# Redesigning a minibinder against YloU

The target was the alkaline shock family protein YloU from Pseudonocardia.

Target sequence: MMRAQLDQLGRIARAVLDCPDVVSLHAGPTGRIASATATGRIVGLLFQGQCLVVGVIAERDTTNAEVTASVRRAVRPLLPGPMAVTVIVSAPRPSTAGV

Starting binder: HPSEEELKLYKRLEKLLYRLKTAFYMKMYGLSEEEAKKKAKEEVEKVPPEQYMDAILKVLGGMPGLDVDIYESEDEINFDVTP

All structures and binding outcomes here are computer predictions rather than measurements.

## Step 1: Tyr71Met

The first replacement, Tyr71Met, was predicted to make no real difference to binding. From the binder's first strand, Tyr71 had rested against Asn64, Thr68 and Val89 of the target, whereas methionine kept only Asn64. Losing the other contacts cost little, which suggested that the broad aromatic ring was not essential here. The starting design remained the parent, the best design so far and the basis for the next step.

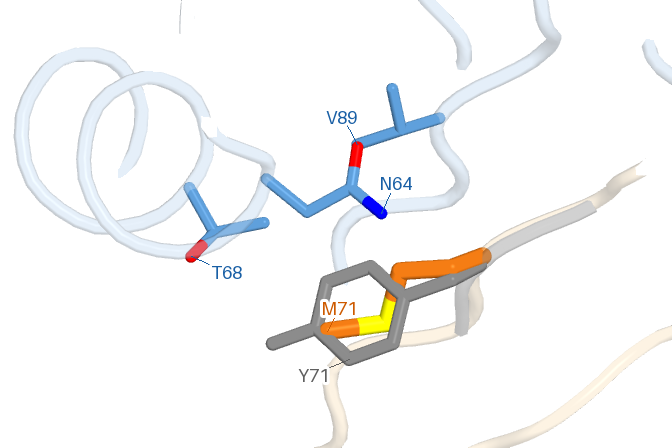
Tyr71Met beside target Asn64, Thr68 and Val89, with the old side chain in gray, the new one in orange and the target's residues in blue. In every panel, a dashed line is a polar contact in that particular model; only those that persist from model to model count as bonds in the text.

## Step 2: Leu57Tyr

Leu57Tyr probably left the binder holding the target far less tightly. Leu57, on the third helix, had nestled among the target's Ile33, Leu46, Gln48 and Val53, a largely hydrophobic patch well suited to a branched aliphatic side chain. The tyrosine variant could not be placed reliably on the target, so its contacts were unknown. A larger, rigid ring with a hydroxyl needing a partner was plausibly hard to accommodate. Leucine stayed.

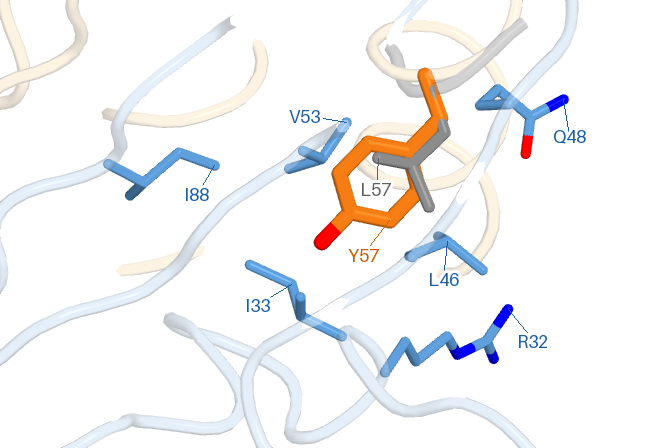
Leu57Tyr with target Arg32, Ile33, Leu46, Gln48, Val53 and Ile88.

## Step 3: Leu57Phe

Against the parent, Leu57Phe came out weaker in the prediction. Phenylalanine kept all of leucine's partners and also reached the target's Arg32, but touching more of the target did not help. The penalty was smaller than with tyrosine, consistent with the hydroxyl having been part of that problem. Since a purely nonpolar ring still lost ground, the patch seemed to select for size and shape as well as hydrophobicity. The replacement was dropped.

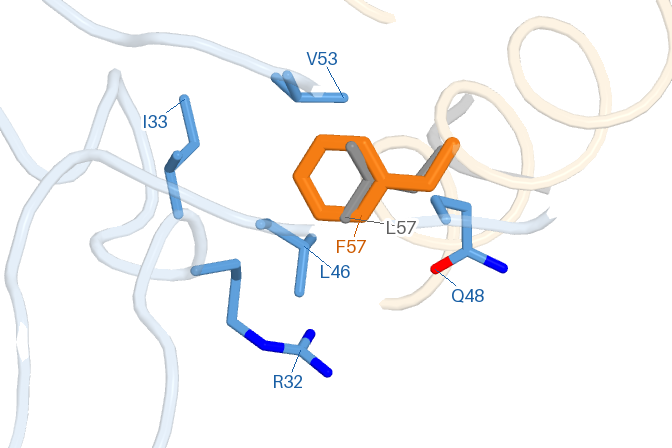
Leu57Phe with target Arg32, Ile33, Leu46, Gln48 and Val53.

## Step 4: Leu57Phe/Pro64Tyr

The prediction for Leu57Phe/Pro64Tyr was reduced binding. Phe57 again added the target's Arg32, but this time lost Val53. In the loop after the third helix, binder Pro64 had only grazed target Gln50, and tyrosine made fuller contact with it. Phenylalanine alone had already been unfavorable, so it could account for the loss. Tyr64 did not rescue it, and neither replacement was kept.

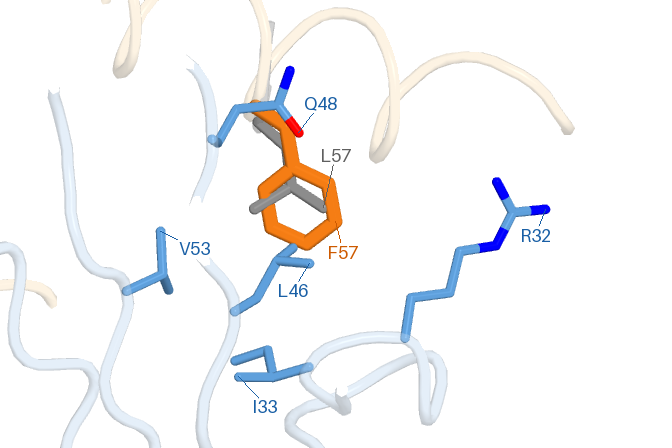
Leu57Phe, from the double replacement, with target Arg32, Ile33, Leu46, Gln48 and Val53.

## Step 5: Met53Gln/Ile70Met

With Met53Gln/Ile70Met, the binder was expected to bind much less tightly. On the third helix, glutamine lay against the target's Thr30 and Arg32 as methionine had, though with a polar amide in place of a nonpolar tip. On the first strand, Met70 preserved the backbone hydrogen bonds to target Val87 and Val89 and still touched Ile88, but lost isoleucine's contact with Thr86.

Those backbone bonds joined the binder's strand to one of the target's, and a β-branched residue such as isoleucine favors that extended conformation. Poorer strand packing, added polarity at position 53, or both could have been responsible. The parent stood.

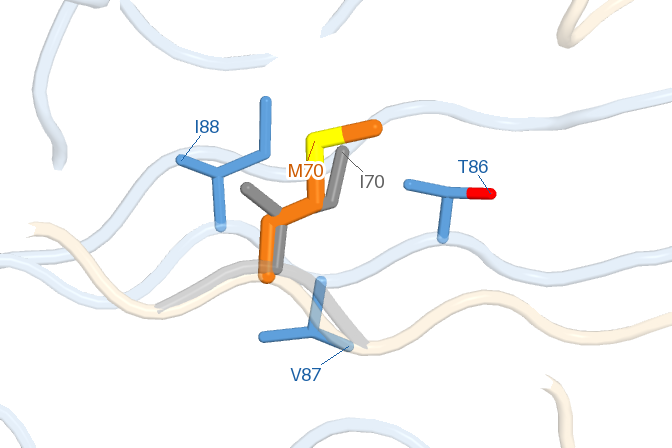
Ile70Met with target Thr86, Val87 and Ile88.

## Step 6: Val68Trp/Tyr71His

Val68Trp/Tyr71His was predicted to be weaker than the parent. Tryptophan retained valine's packing on target Thr86 and its backbone hydrogen bond with Val87, and gained a bond from its backbone to target Arg72. His71 kept only the target's Asn64, giving up Thr68 and Val89.

Methionine had shed the same contacts in step 1 without a predicted cost, which cast some suspicion on the bulky tryptophan. Histidine is chemically unlike methionine, however, and neither replacement was tried alone. Both were discarded.

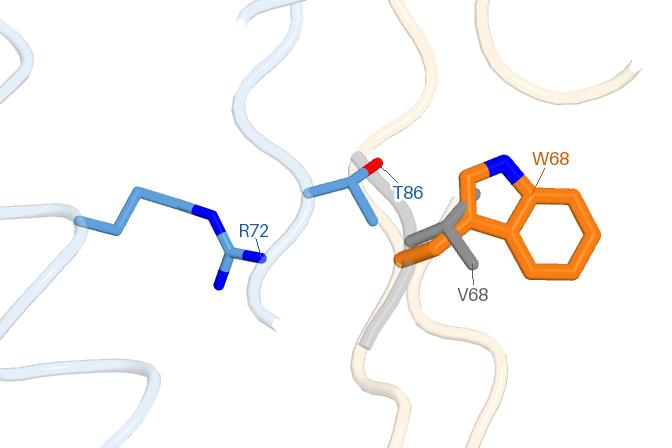
Val68Trp with target Arg72 and Thr86.

## Step 7: Met53Asn/Val68His

For Met53Asn/Val68His, the computed result was a large drop in binding. No dependable bound arrangement emerged, leaving the new contacts unknown. The pair put a short polar residue where Met53 had covered target Thr30 and Arg32, and a polar ring where Val68 had met target Thr86. Each position had now appeared in two unfavorable pairs, hinting that the original nonpolar residues suited them, without isolating either. The parent was unchanged.

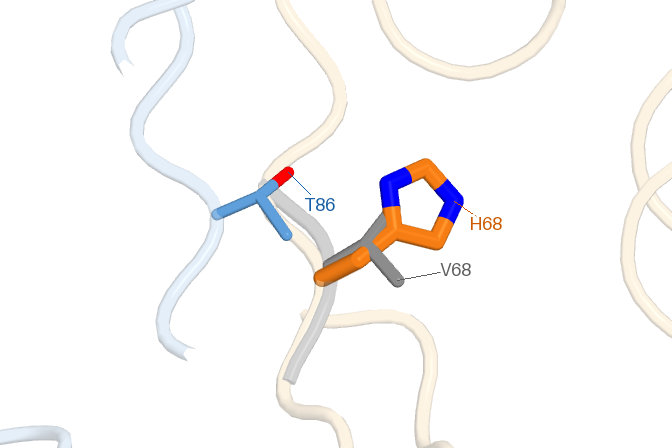
Val68His beside target Thr86.

## Step 8: Glu72Tyr

Glu72Tyr probably left the binder holding on about as tightly as before. At the end of the first strand, binder Glu72 had touched target Pro29, hydrogen-bonded to Ser90 and paired its backbone with Val89 and Ala91. Tyrosine spread over Gly28, Pro29, Ile88, Val89 and Ser90 and hydrogen-bonded to His26, while binder Met53 picked up target Ile33. The Val89 backbone bond survived, but the bonds to Ser90 and Ala91 did not. Gains and losses may have cancelled, and tyrosine was not adopted.

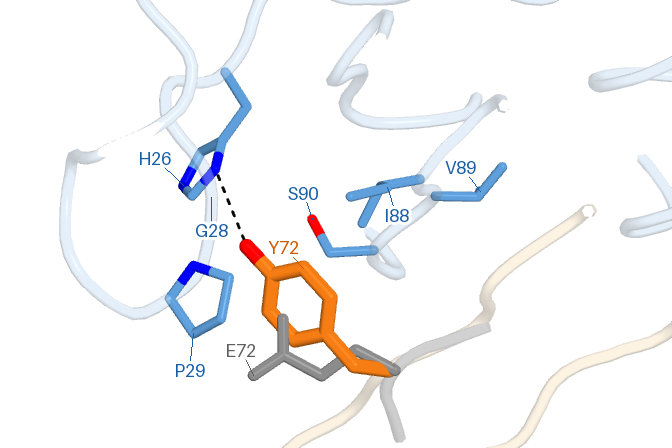
Glu72Tyr with target His26, Gly28, Pro29, Ile88, Val89 and Ser90.

## Step 9: Pro64Thr/Ser73Thr

Compared with the parent, Pro64Thr/Ser73Thr gave stronger predicted binding. Both replacements lay in loops. Thr64 settled against target Gln50, which proline had only brushed. Ser73 had been in marginal contact with target Ala91, and Thr73 had no persistent partner. Elsewhere, binder Tyr71 lost its contact with target Val89.

The closer fit at Gln50 was a possible explanation, as was freeing the loop from proline's constrained backbone. An indirect effect of Thr73 could not be excluded, so the gain belonged to the pair. This design became the parent.

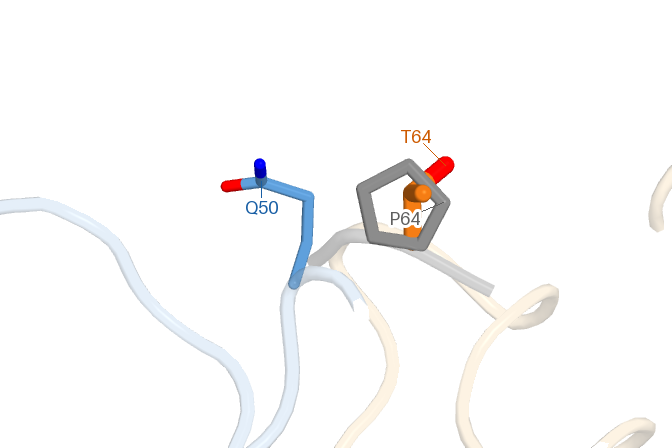
Pro64Thr beside target Gln50.

## Step 10: Glu72Ile

Glu72Ile had essentially no effect on predicted binding. In the new parent, Glu72 paired its backbone with target Val89, lay against Ser90 and hydrogen-bonded to the backbone of Ala91. Isoleucine packed instead on Pro29 and Ile88, with backbone bonds to both Val89 and Ala91. Binder Leu57 also gained target Arg32, and Tyr71 gained target Thr68 and Val89. As with tyrosine, a richer set of contacts brought no clear advantage, and glutamate stayed for the next step.

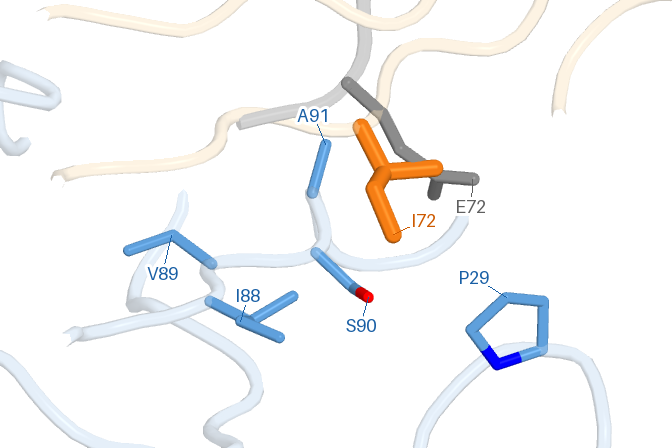
Glu72Ile with target Pro29, Ile88, Val89, Ser90 and Ala91.

## Step 11: Glu72Val

Glu72Val was expected to tighten the binder's hold on the target. Valine kept only the backbone hydrogen bond with target Val89, dropping the contacts with Ser90 and Ala91, while neighboring binder Tyr71 recovered its packing on Val89.

The contacts did not readily explain the gain. Isoleucine had also removed the charge, offered β-branching and restored that Tyr71 contact, all without a clear benefit. Valine's smaller size may have let the end of the strand sit more comfortably. Val72 was carried forward into the new parent.

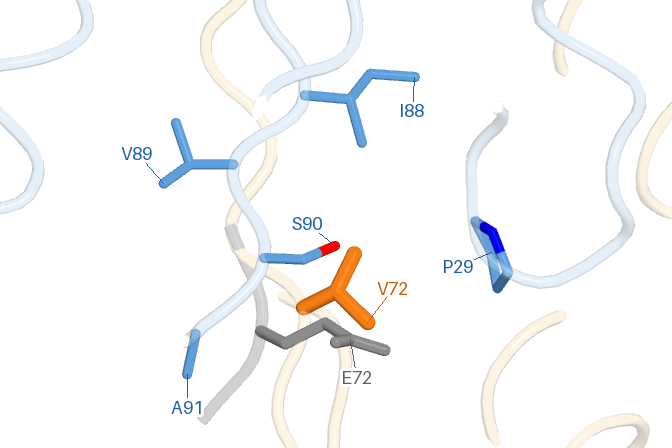
Glu72Val with target Pro29, Ile88, Val89, Ser90 and Ala91.

## Step 12: Gly61Ala/Asp69Thr

Set against this parent, Gly61Ala/Asp69Thr was modelled as weaker. Gly61, on the third helix, had skimmed the target's Gln48, Gln50 and Cys51, and alanine pressed on Gln48. On the first strand, Asp69 had formed a salt bridge with target Arg72 and both packed on and hydrogen-bonded to target Thr68. Threonine kept the packing, lost the bond to Thr68 and offered Arg72 only a neutral hydrogen bond. Binder Val68 gained a backbone bond to that arginine, while Tyr71 lost target Val89.

Giving up the charge pair was a plausible cause, although the added methyl at position 61 might also have crowded the interface. Neither replacement was retained.

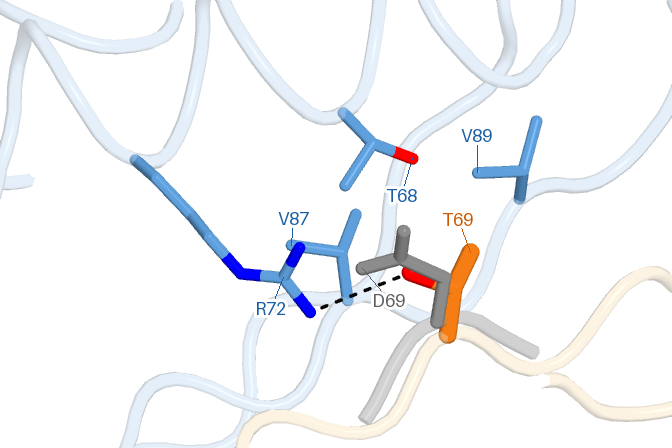
Asp69Thr with target Thr68, Arg72, Val87 and Val89.

## Step 13: Leu13Lys/Asp67Leu

Leu13Lys/Asp67Leu sharply reduced predicted binding, and the variant had no credible placement on the target. Leu13, on the first helix, had only lightly touched target Pro29 and Thr30. Asp67, on the first strand, had made salt bridges with the target's Arg72 and Arg76 and a hydrogen bond to the backbone of Val85.

A leucine side chain can supply none of these polar interactions, making it the likelier culprit. Lysine at position 13 could also have disturbed the binder's own packing. The pair was rejected.

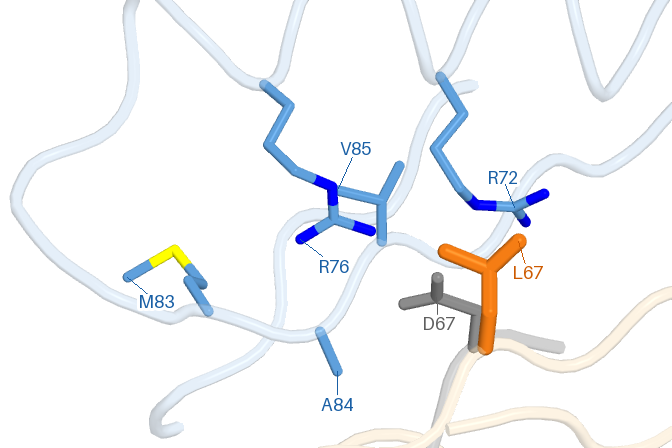
Asp67Leu, with the variant laid onto the earlier design's pose, near target Arg72, Arg76, Met83, Ala84 and Val85.

## Step 14: Leu66Tyr

Leu66Tyr probably made the binder grip more tightly. This loop residue, just before the first strand, only grazed target Ala84, whether it was leucine or tyrosine. The contacts therefore offered no explanation. Tyrosine may have steadied the loop leading into the strand, but that remained conjecture. The variant became the parent.

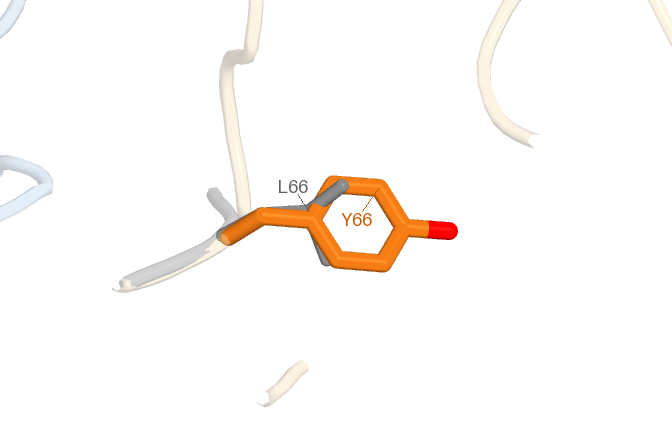
Leu66Tyr, with no target residue close enough to be drawn.

## Step 15: Asp80Glu

Asp80Glu and the parent were about equivalent in predicted binding. Position 80 lay on the binder's second strand, and neither residue made lasting contact with the target. Lengthening a side chain there while preserving its charge would be expected to matter little. Aspartate was kept.

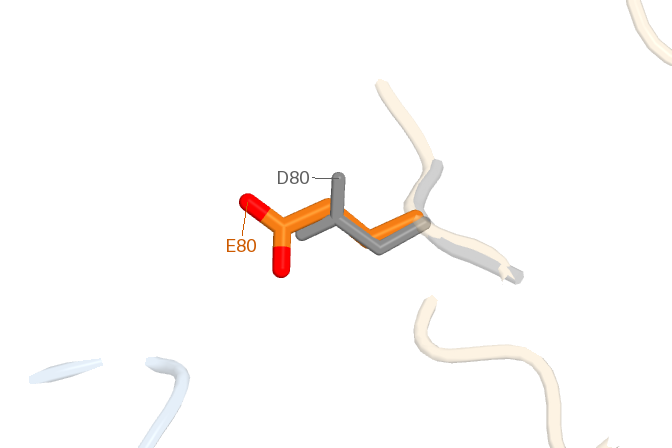
Asp80Glu, with no target residue near enough to be shown.

## Step 16: Leu57Lys

The prediction for Leu57Lys was a severe loss of binding. Leucine had still been seated among target Ile33, Leu46, Gln48 and Val53, and the lysine variant yielded no trustworthy complex. Burying a positive charge in that patch, near target Arg32, would probably be costly. Together with the two aromatic replacements, this pointed to a preference for a moderately sized, uncharged aliphatic residue. Leu57 stayed.

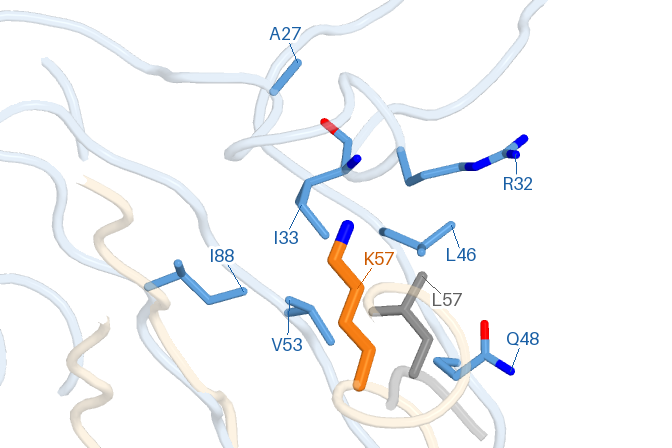
Leu57Lys, with the variant laid onto the earlier design's pose, among target Ala27, Arg32, Ile33, Leu46, Gln48, Val53 and Ile88.

## The final design

The best design came from step 14 and carried Pro64Thr/Leu66Tyr/Glu72Val/Ser73Thr. It was predicted to bind far better than the starting binder, with a confidently modelled interface.

Final binder: HPSEEELKLYKRLEKLLYRLKTAFYMKMYGLSEEEAKKKAKEEVEKVPPEQYMDAILKVLGGMTGYDVDIYVTEDEINFDVTP

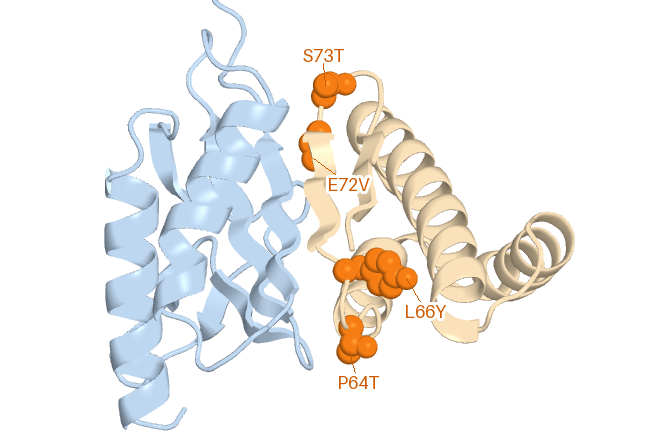
The whole final complex, with the target in pale blue, the binder in pale orange and the side chains that differ from the start as orange spheres.

## What the target wants from a binder

The predictions favored a binder strand, residues 68 to 72, paired through its backbone with target Val85, Val87 and Val89. Compact β-branched side chains suited it: Val68 and Ile70 over the target's Thr86 and Ile88, and Val72 at the end, where larger residues brought no gain. Binder Asp67 and Asp69 met the target's Arg72, with Asp67 also reaching Arg76, and both appeared worth keeping acidic. The evidence for positions 67 to 70 came only from paired replacements. Position 71 accepted methionine as well as tyrosine.

On the third helix, the clearest preference was for Leu57 in the patch formed by target Ile33, Leu46, Gln48 and Val53. Beside it, Met53 covered target Thr30 and Arg32, while Asp54 paired with that arginine. Asp54 was never varied, nor were Leu60 on target Thr86 and Leu9 on target Pro29. In the loops, the predictions favored Thr64 and Thr73 as a pair, and Tyr66 despite its scant contact.

They argued against aromatic residues or lysine at position 57 and, more tentatively, against polar residues at 53, rings at 68 and loss of the strand's acidic side chains. Extra contacts alone were a poor guide to stronger predicted binding.